Binder mutations against a DUF86 domain-containing protein

The target is a DUF86 domain-containing protein from Pseudomonadota.

Target sequence: MKRHARRVPERIQDVLEAIGNIAADTQGMTEGEFLADGKTQRAVIESLIVMGEAANRIMRMDPGLEQTAPALWQHFRDAYDMRIILTHEYFRVDAALVWATVQHDLPAFKSELLRS

Starting minibinder sequence: MELLSAEEFLALSPAEAEDVLVRGFEENGQNAYLIEVGERFREDVAEMLGISSDEELDEAIDNNPKLVEFRRTLRRGFRRYFEERDAAAAAAQ

Predicted structure:
């Protein structure tokens, strides 16, 4: 049991690990293959949820990042908002939306994380 | 951001509602707008039905064809927004 919160660099590593897990889980897949693979969909969604939670904690721990690294901050914001979307049964986001997020958003997010 | 109430959305055809949603995603940011629209719609439906329990509200929505149709419209609009954004990004390269 910890009496102090995890540090920002450790939470950034959590985000990078989640991105890496998603890349590994979808490696070599086409969109059609992903849409047909419920197990991979669930694994990817879980990783996106973990990523969004870590992003939210980073933003709360270091709110100054909004000013010093605005592009990275926007990626954290988007990751947290995606977690909200994915965890509310009401939205029922389908696999094609998950695939587009993974393919379009995550490479830029990773690139910004590595610059920081 | 401009949000229609649940009553206003339900008065639109599914096609009209989808168009409104896509513009909302475009003008306000897709993830933030989706959250706000969903929360507003859920709050409005809860008030309309007099339900305060999330579990009862979820069941009531699932059993009402118009409310289910709006949820499907929301998902179609969100998907269409991503497809249009992806196409625009590819064309810009």
């Amino acid at each position: 049991m910890k009496r102090h919160a995890r540090r920002v660099p450790e939470r950034i590593q959590d985000v990078l690990e989640a991105i890496g897990n998603i890349a590994a889980d979808t490696q070599g897949m086409t969109e059609g293959e992903f849409l047909a693979d419920g197990k991979t969909q669930r694994a990817v969604i879980e990783s996106l949820i973990v990523m969004g939670e870590a992003a939210n904690r980073i933003m709360r721990m270091d709110p100054g990042l909004e000013q010093t690294a605005p592009a990275l901050w926007q990626h954290f914001r988007d990751a947290y908002d995606m977690r909200i979307i994915l965890t509310h049964e009401y939205f029922r986001v389908d696999a094609a939306l998950v695939w587009a997020t993974v393919q379009h958003d995550l490479p830029a997010f990773k690139s910004e994380l590595l610059r920081s | 951001m401009e949000l229609l109430s649940a009553e206003e959305f339900l008065a639109l055809s599914p096609a009209e509602a989808e168009d409104v949603l896509v513009r909302g995603f475009e003008e306000n940011g897709q993830n933030a707008y989706l959250i706000e629209v969903g929360e507003r719609f859920r709050e409005d439906v809860a008030e309309m039905l007099g339900i305060s329990s999330d579990e009862e509200l979820d069941e009531a929505i699932d059993n009402n064809p118009k409310l289910v149709e709006f949820r499907r419209t929301l998902r179609r609009g969100f998907r269409r927004y991503f497809e249009e954004r992806d196409a625009a990004a590819a064309a810009a390269q």

Nothing here is measured experimentally; the structures and binding effects are all computational predictions.

1. R75F/R85Y changes two arginines on binder helix 5. R75 only grazes target D94 and L97, while R85 forms a salt bridge with target D105. Predicted binding, given this pair, drops. The variant has no reliable modelled pose. Losing the charge pair with D105 is a plausible cost, but the two mutations cannot be separated. The starting design remains the current lead.

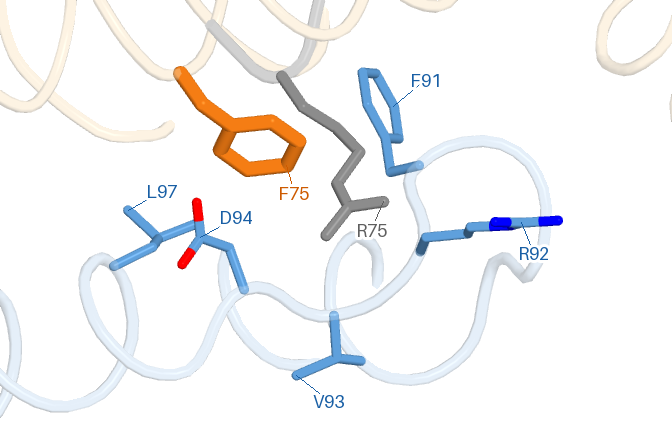
Binder R75F near target F91, R92, D94 and L97, with the old side chain in gray, the new one in orange and target residues in blue. Throughout, dashed lines are the polar contacts of just the one model drawn; only those that persist from model to model count as bonds in the text.

2. N31A trims a binder helix 3 asparagine that hydrogen-bonds to the backbone of target D78 and rests against target I85. The computed call on N31A: worse. The variant cannot be placed with confidence, but alanine has no amide to offer the target backbone, which probably accounts for the loss.

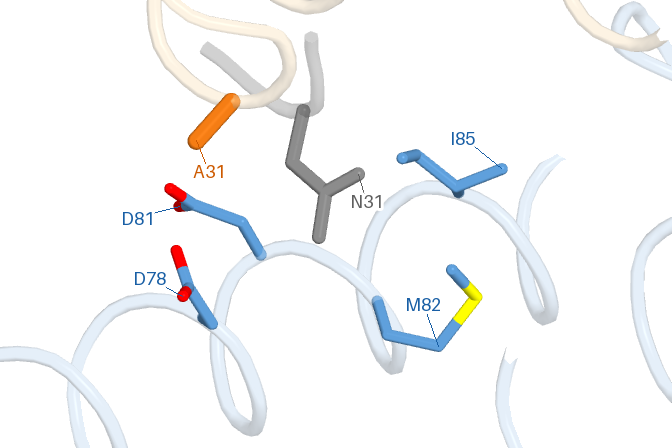
Binder N31A laid onto the earlier design's pose, beside target D78, D81, M82 and I85.

3. I35M/D58N alters binder helices 3 and 4. I35 lies against target D81, I84 and I85, and D58 has no consistent partner. In this mutant, predicted binding is greatly enhanced. M35 keeps target I84 and I85 and trades D81 for F91, while N58 settles against target R92. Binder Q30 and N31 also gain contacts with target D78, and binder L34 with target L97. Flexible methionine may fit the hydrophobic patch better than branched isoleucine, though either mutation could be responsible. Both are carried forward in the current lead.

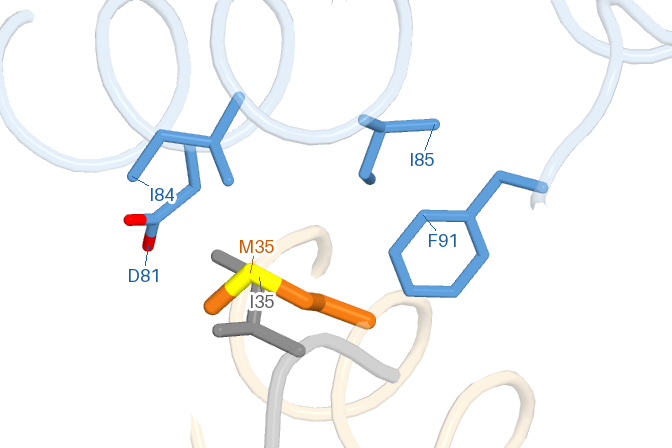
Binder I35M with target D81, I84, I85 and F91.

4. M35A/R75H replaces binder M35, which covers target I84, I85 and F91, and binder R75, which now salt-bridges target D94 and lies along A96 and L97. The predicted outcome is a large loss of binding. A35 no longer reaches I84, and the histidine keeps A96 and L97 but misses D94. Both new side chains are shorter and histidine is mostly uncharged, so reduced burial and a broken charge pair may each contribute.

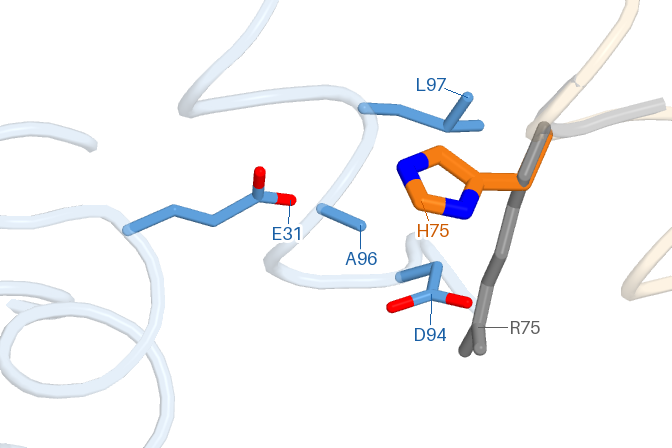
Binder R75H with target E31, D94, A96 and L97.

5. A89R lengthens a residue near the end of binder helix 5, where alanine makes no lasting contact with the target. Swapped into the current lead, the change boosts predicted binding. The arginine hydrogen-bonds to target H75, suggesting that a long polar side chain spans a gap that alanine leaves open. The current lead is now I35M/D58N/A89R.

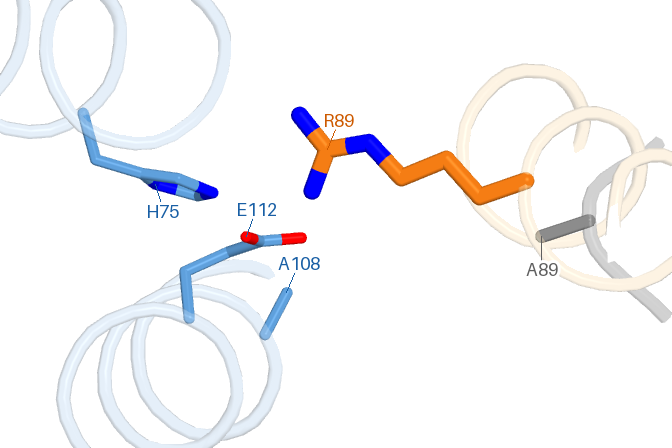
Binder A89R with target H75, A108 and E112.

6. Q30I/F82P involves binder helices 3 and 5. Q30 touches target D78 and hydrogen-bonds to D105, while F82 sits against target A100, T101, H104 and D105. When the pair is applied, binding is expected to weaken sharply. No dependable pose emerges. Proline probably distorts helix 5, and isoleucine cannot supply glutamine's hydrogen bond, so either could do the damage.

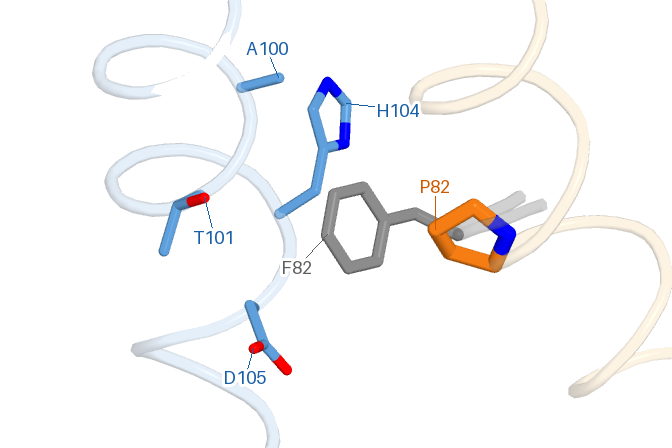
Binder F82P laid onto the earlier design's pose, beside target A100, T101, H104 and D105.

7. D62Q/F78E changes binder D62 on helix 4, which salt-bridges target R92, and binder F78 on helix 5, which rests on target L97 and A100. Modelled binding, given these mutations, drops steeply. The binding geometry is uncertain, but the chemistry suggests two penalties: glutamine removes the charge facing R92, and glutamate brings a charge to a nonpolar surface.

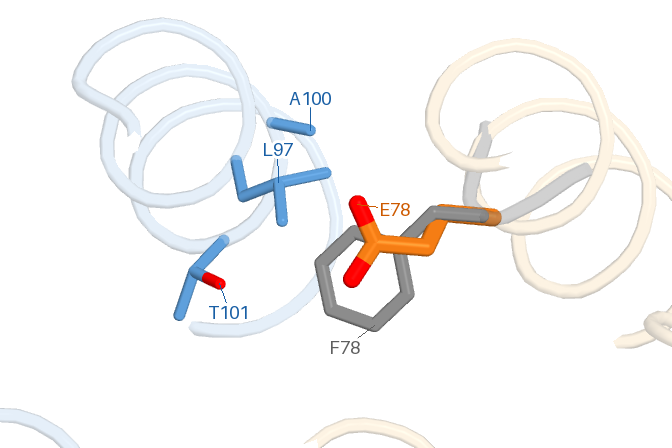
Binder F78E laid onto the earlier design's pose, beside target L97, A100 and T101.

8. G29N adds a side chain in the binder loop just before helix 3, where glycine only brushes target Q74 and D78. The predicted call: much worse. There is no trustworthy pose, and those faint contacts do not explain the result. The turn may need glycine's backbone freedom, or there may be too little room for asparagine.

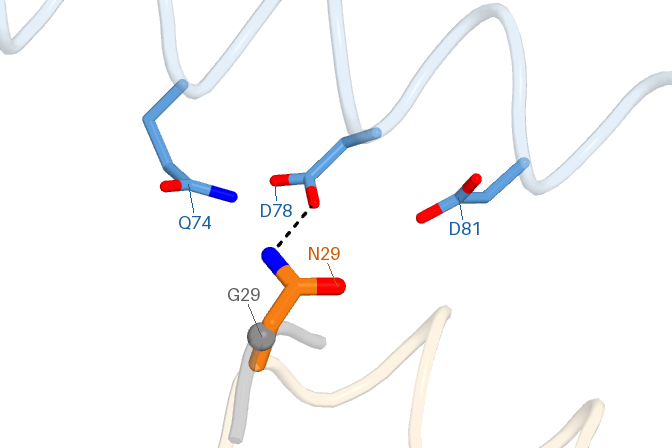
Binder G29N with target Q74, D78 and D81.

9. D54N/F78V alters binder D54, a helix 4 residue with no regular target partner, and binder F78, whose ring meets target L97 and A100. In this mutant, computed binding is greatly diminished. The complex is not confidently modelled. Valine may be too short to fill the ring's space and is less suited to a helix, although this trial alone cannot assign the loss to it.

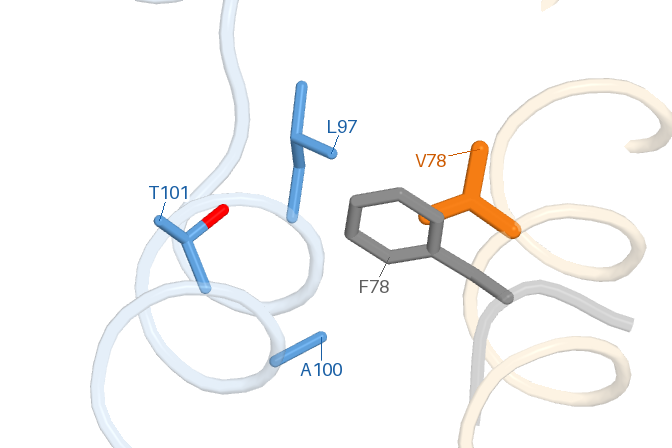
Binder F78V with target L97, A100 and T101.

10. D62W/R75H replaces two charged binder residues. D62 pairs with target R92, and R75 pairs with target D94 while lying along A96 and L97. The expected outcome is a large loss of binding. Without a reliable pose the new contacts are unknown, but giving up two neighbouring salt bridges at once is a likely cause.

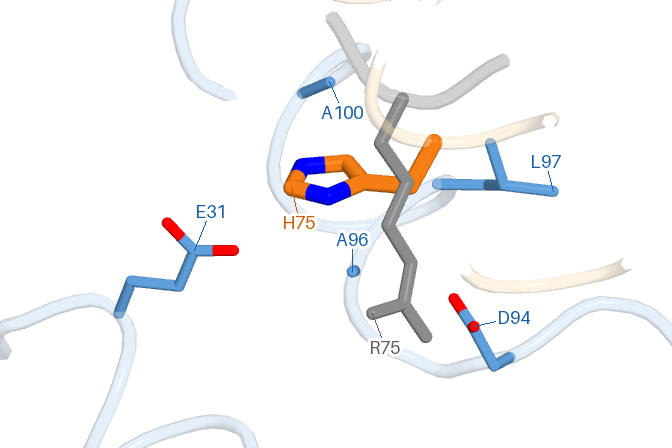
Binder R75H with target E31, D94, A96, L97 and A100.

11. D62F changes only the binder aspartate that pairs with target R92. Swapped into the current lead, it severely impairs predicted binding. No convincing pose results, but this single mutation shows that the position matters by itself. An aromatic ring can stack on arginine in principle, yet here it appears to be no substitute for a negative charge.

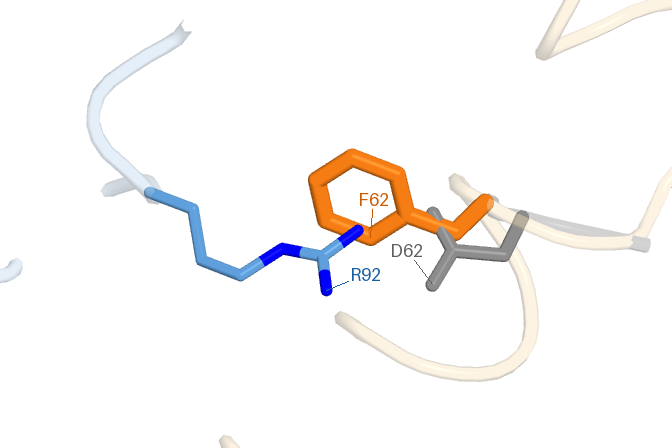
Binder D62F laid onto the earlier design's pose, beside target R92.

12. F82K puts lysine where the binder's ring contacts target A100, T101, H104 and D105. When it is applied, binding is predicted to persist about unchanged. K82 still lies against A100 and H104 and forms a salt bridge with D105. Elsewhere, binder E39 and R85 gain contacts, while binder N31 and R89 lose hydrogen bonds. Lysine's hydrocarbon stem probably replaces part of the ring's packing, with its charged tip making up the difference. The current lead keeps F82.

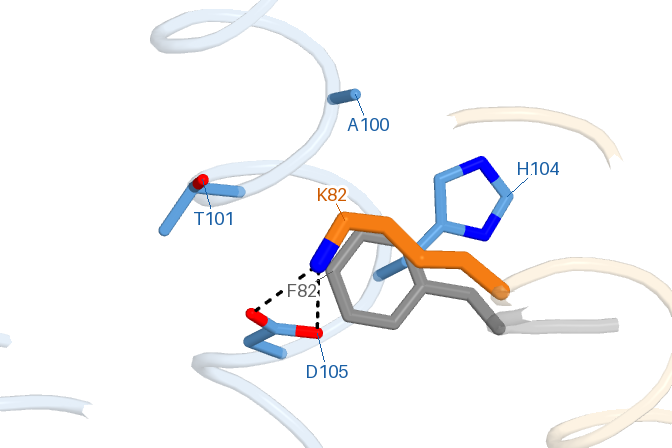
Binder F82K with target A100, T101, H104 and D105.

13. D62A cuts the binder's salt-bridge partner for target R92 down to a methyl group. Predicted binding, given D62A, drops heavily. Alanine makes no stable target contact. Binder R71 picks up a salt bridge with target D94, but binder R75 and R89 lose contacts with target L97 and H75, respectively. Since both small and bulky replacements fare badly, the missing carboxylate is a likelier explanation than crowding.

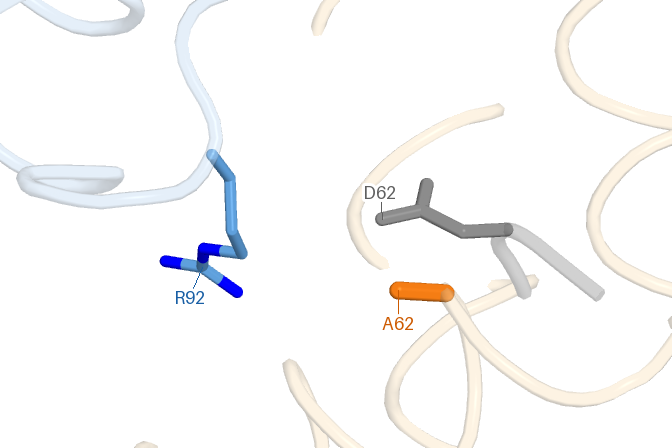
Binder D62A with target R92.

14. D54N, now alone, neutralizes the binder helix 4 aspartate that has no persistent target contact. The computed call: no real difference. N54 hydrogen-bonds to the backbone of target E89 and touches Y90, and binder E43 gains a backbone hydrogen bond to that tyrosine, so added contacts need not bring a benefit. The result also points to F78V as the main problem in trial 9. D54N is not carried forward.

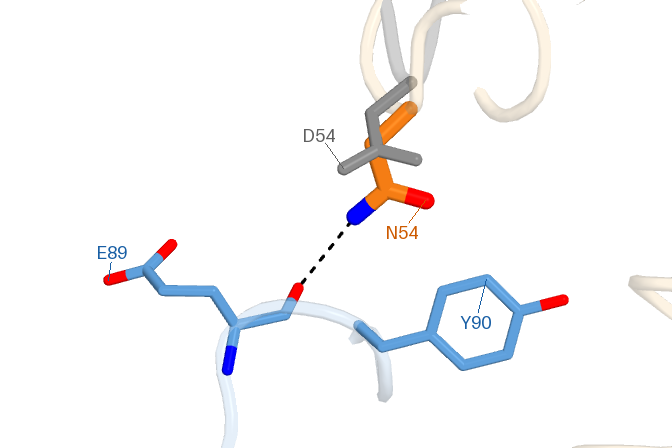
Binder D54N with target E89 and Y90.

15. R42V/R85Q replaces binder R42 on helix 3, which leans on target Y90 and F91, and binder R85, which salt-bridges target D105. In this mutant, modelled binding is strongly diminished. V42 only skims Y90, and Q85 has no steady partner. New contacts from binder L57 and D86 come with losses at binder N58, R75 and R89. Less cover for the target's aromatic rings and the missing salt bridge could both matter, but neither is tested alone.

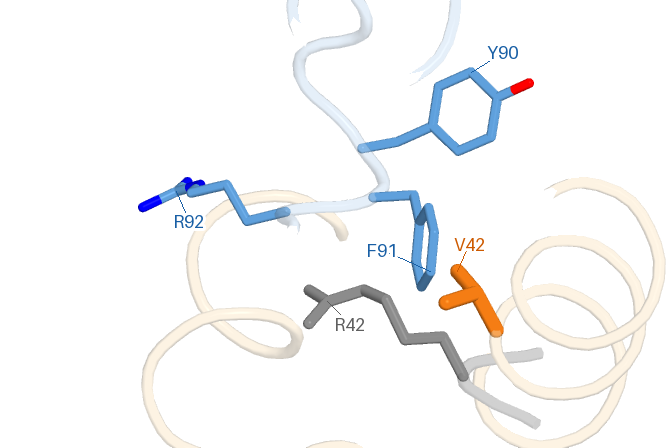
Binder R42V with target Y90, F91 and R92.

16. F78Y adds a hydroxyl to the binder ring that rests on target L97 and A100. The predicted outcome is a gain in binding. Y78 keeps both contacts and hydrogen-bonds to target T101. Binder F82 stops touching T101, and binder Q30 gains a backbone hydrogen bond to target D78. Tyrosine probably suits this spot because it preserves the nonpolar packing while satisfying a polar group at its edge. F78Y joins the current lead.

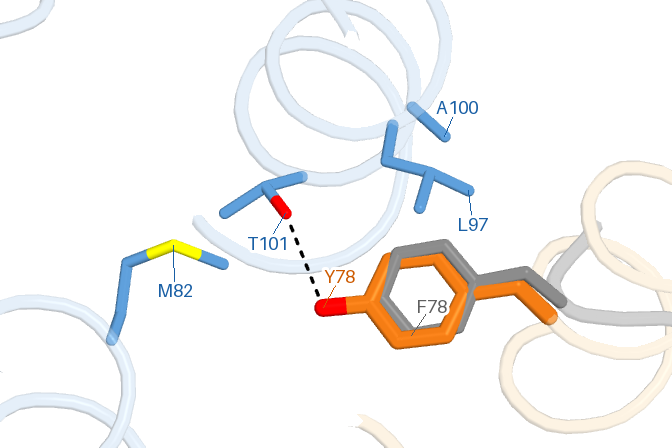
Binder F78Y with target M82, L97, A100 and T101.

17. R75Y replaces the binder arginine that salt-bridges target D94 and runs along A96 and L97. Swapped into the current lead, the change greatly impairs computed binding. Y75 hydrogen-bonds to the backbone of target F91 and R92 and touches D94 and L97, but the salt bridge is gone. Binder Q30 and N31 also lose contacts with target D78. The new hydrogen bonds apparently cannot replace the charge pair, and the ring may shift how the binder sits.

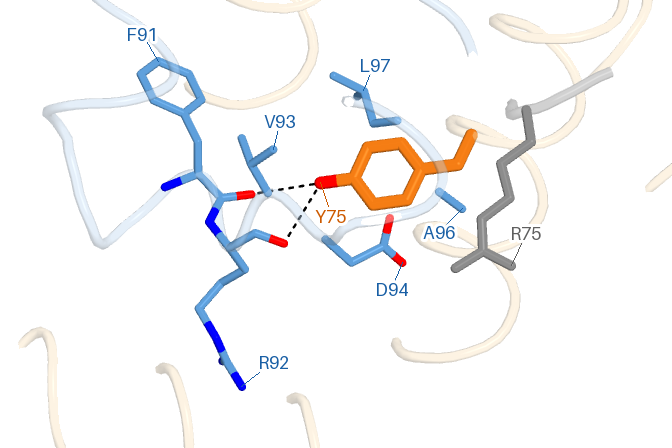
Binder R75Y with target F91, R92, D94, A96 and L97.

18. F82L puts a smaller hydrophobic residue in place of the binder ring that now meets target A100, H104 and D105. When it is applied, binding is expected to weaken greatly. L82 retains A100 and H104 but loses D105. Despite some gains elsewhere, binder Q30 loses its backbone hydrogen bond to target D78, and binder N31 comes away from target D81 and M82. Phenylalanine and lysine both reach D105, which may be what leucine lacks, although lysine was tried before F78Y was in place.

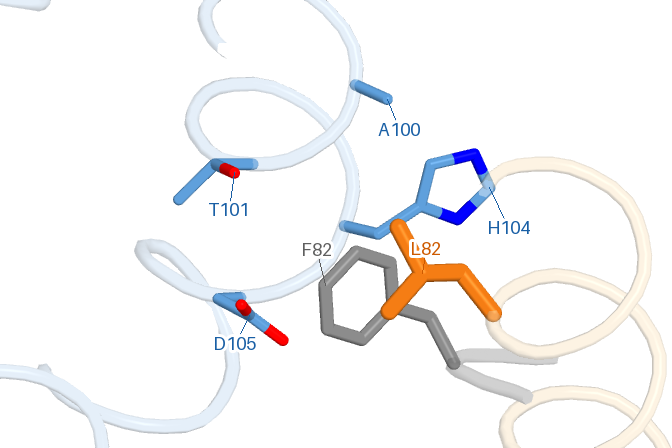
Binder F82L with target A100, T101, H104 and D105.

19. Y78L/Q93E changes binder Y78, which lies on target L97 and A100 and hydrogen-bonds to T101, and the binder's terminal Q93, which hardly reaches target R115. Predicted binding, given this pair, drops sharply. No pose can be assigned with confidence. Leucine lacks both the ring and the hydroxyl, making it the likelier cause, but a contribution from Q93E cannot be excluded.

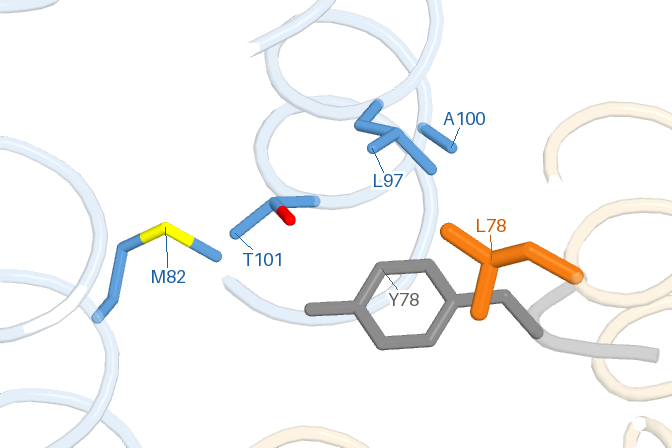
Binder Y78L with target M82, L97, A100 and T101.

The best design overall is I35M/D58N/F78Y/A89R, from trial 16. It is predicted to bind far better than the starting design, and its interface is modelled with confidence.

Final sequence: MELLSAEEFLALSPAEAEDVLVRGFEENGQNAYLMEVGERFREDVAEMLGISSDEELNEAIDNNPKLVEFRRTLRRGYRRYFEERDAARAAAQ

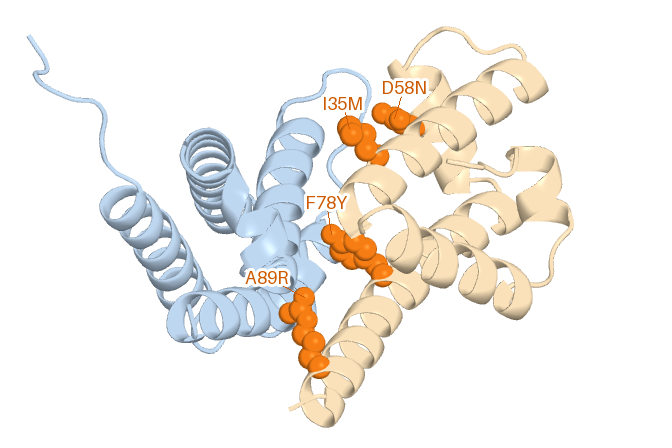
The whole final complex, with the target in pale blue, the binder in pale orange and the side chains that differ from the start as orange spheres.

The predictions favor a binder that covers the target's hydrophobic patches and pairs with the charges around them. On binder helix 3, that means L34 against target I85 and L97, and a long nonpolar residue such as M35 against target I84, I85 and F91, although position 35 is only ever changed alongside another. Just before these, the models prefer glycine at binder position 29 and an amide at 31 to bond with the backbone of target D78.

On binder helix 5, they favor an aromatic ring at 78 over target L97 and A100, preferably tyrosine to reach T101. Binder position 82 appears to need a side chain that spans target A100 and H104 and also engages D105, as phenylalanine or lysine does. Among the charged positions, the clearest preferences are for binder D62 facing target R92, binder R75 facing target D94, and binder R89 reaching target H75 and E112. Binder R85 opposite target D105 also looks worth keeping, on the evidence of paired mutations only.

The predictions argue against removing the charge at binder position 62 or 75, shortening the side chain at 31, adding one at 29, giving up the ring at 78, or placing leucine or proline at 82. They favor new polar contacts that leave the existing packing and salt bridges largely intact.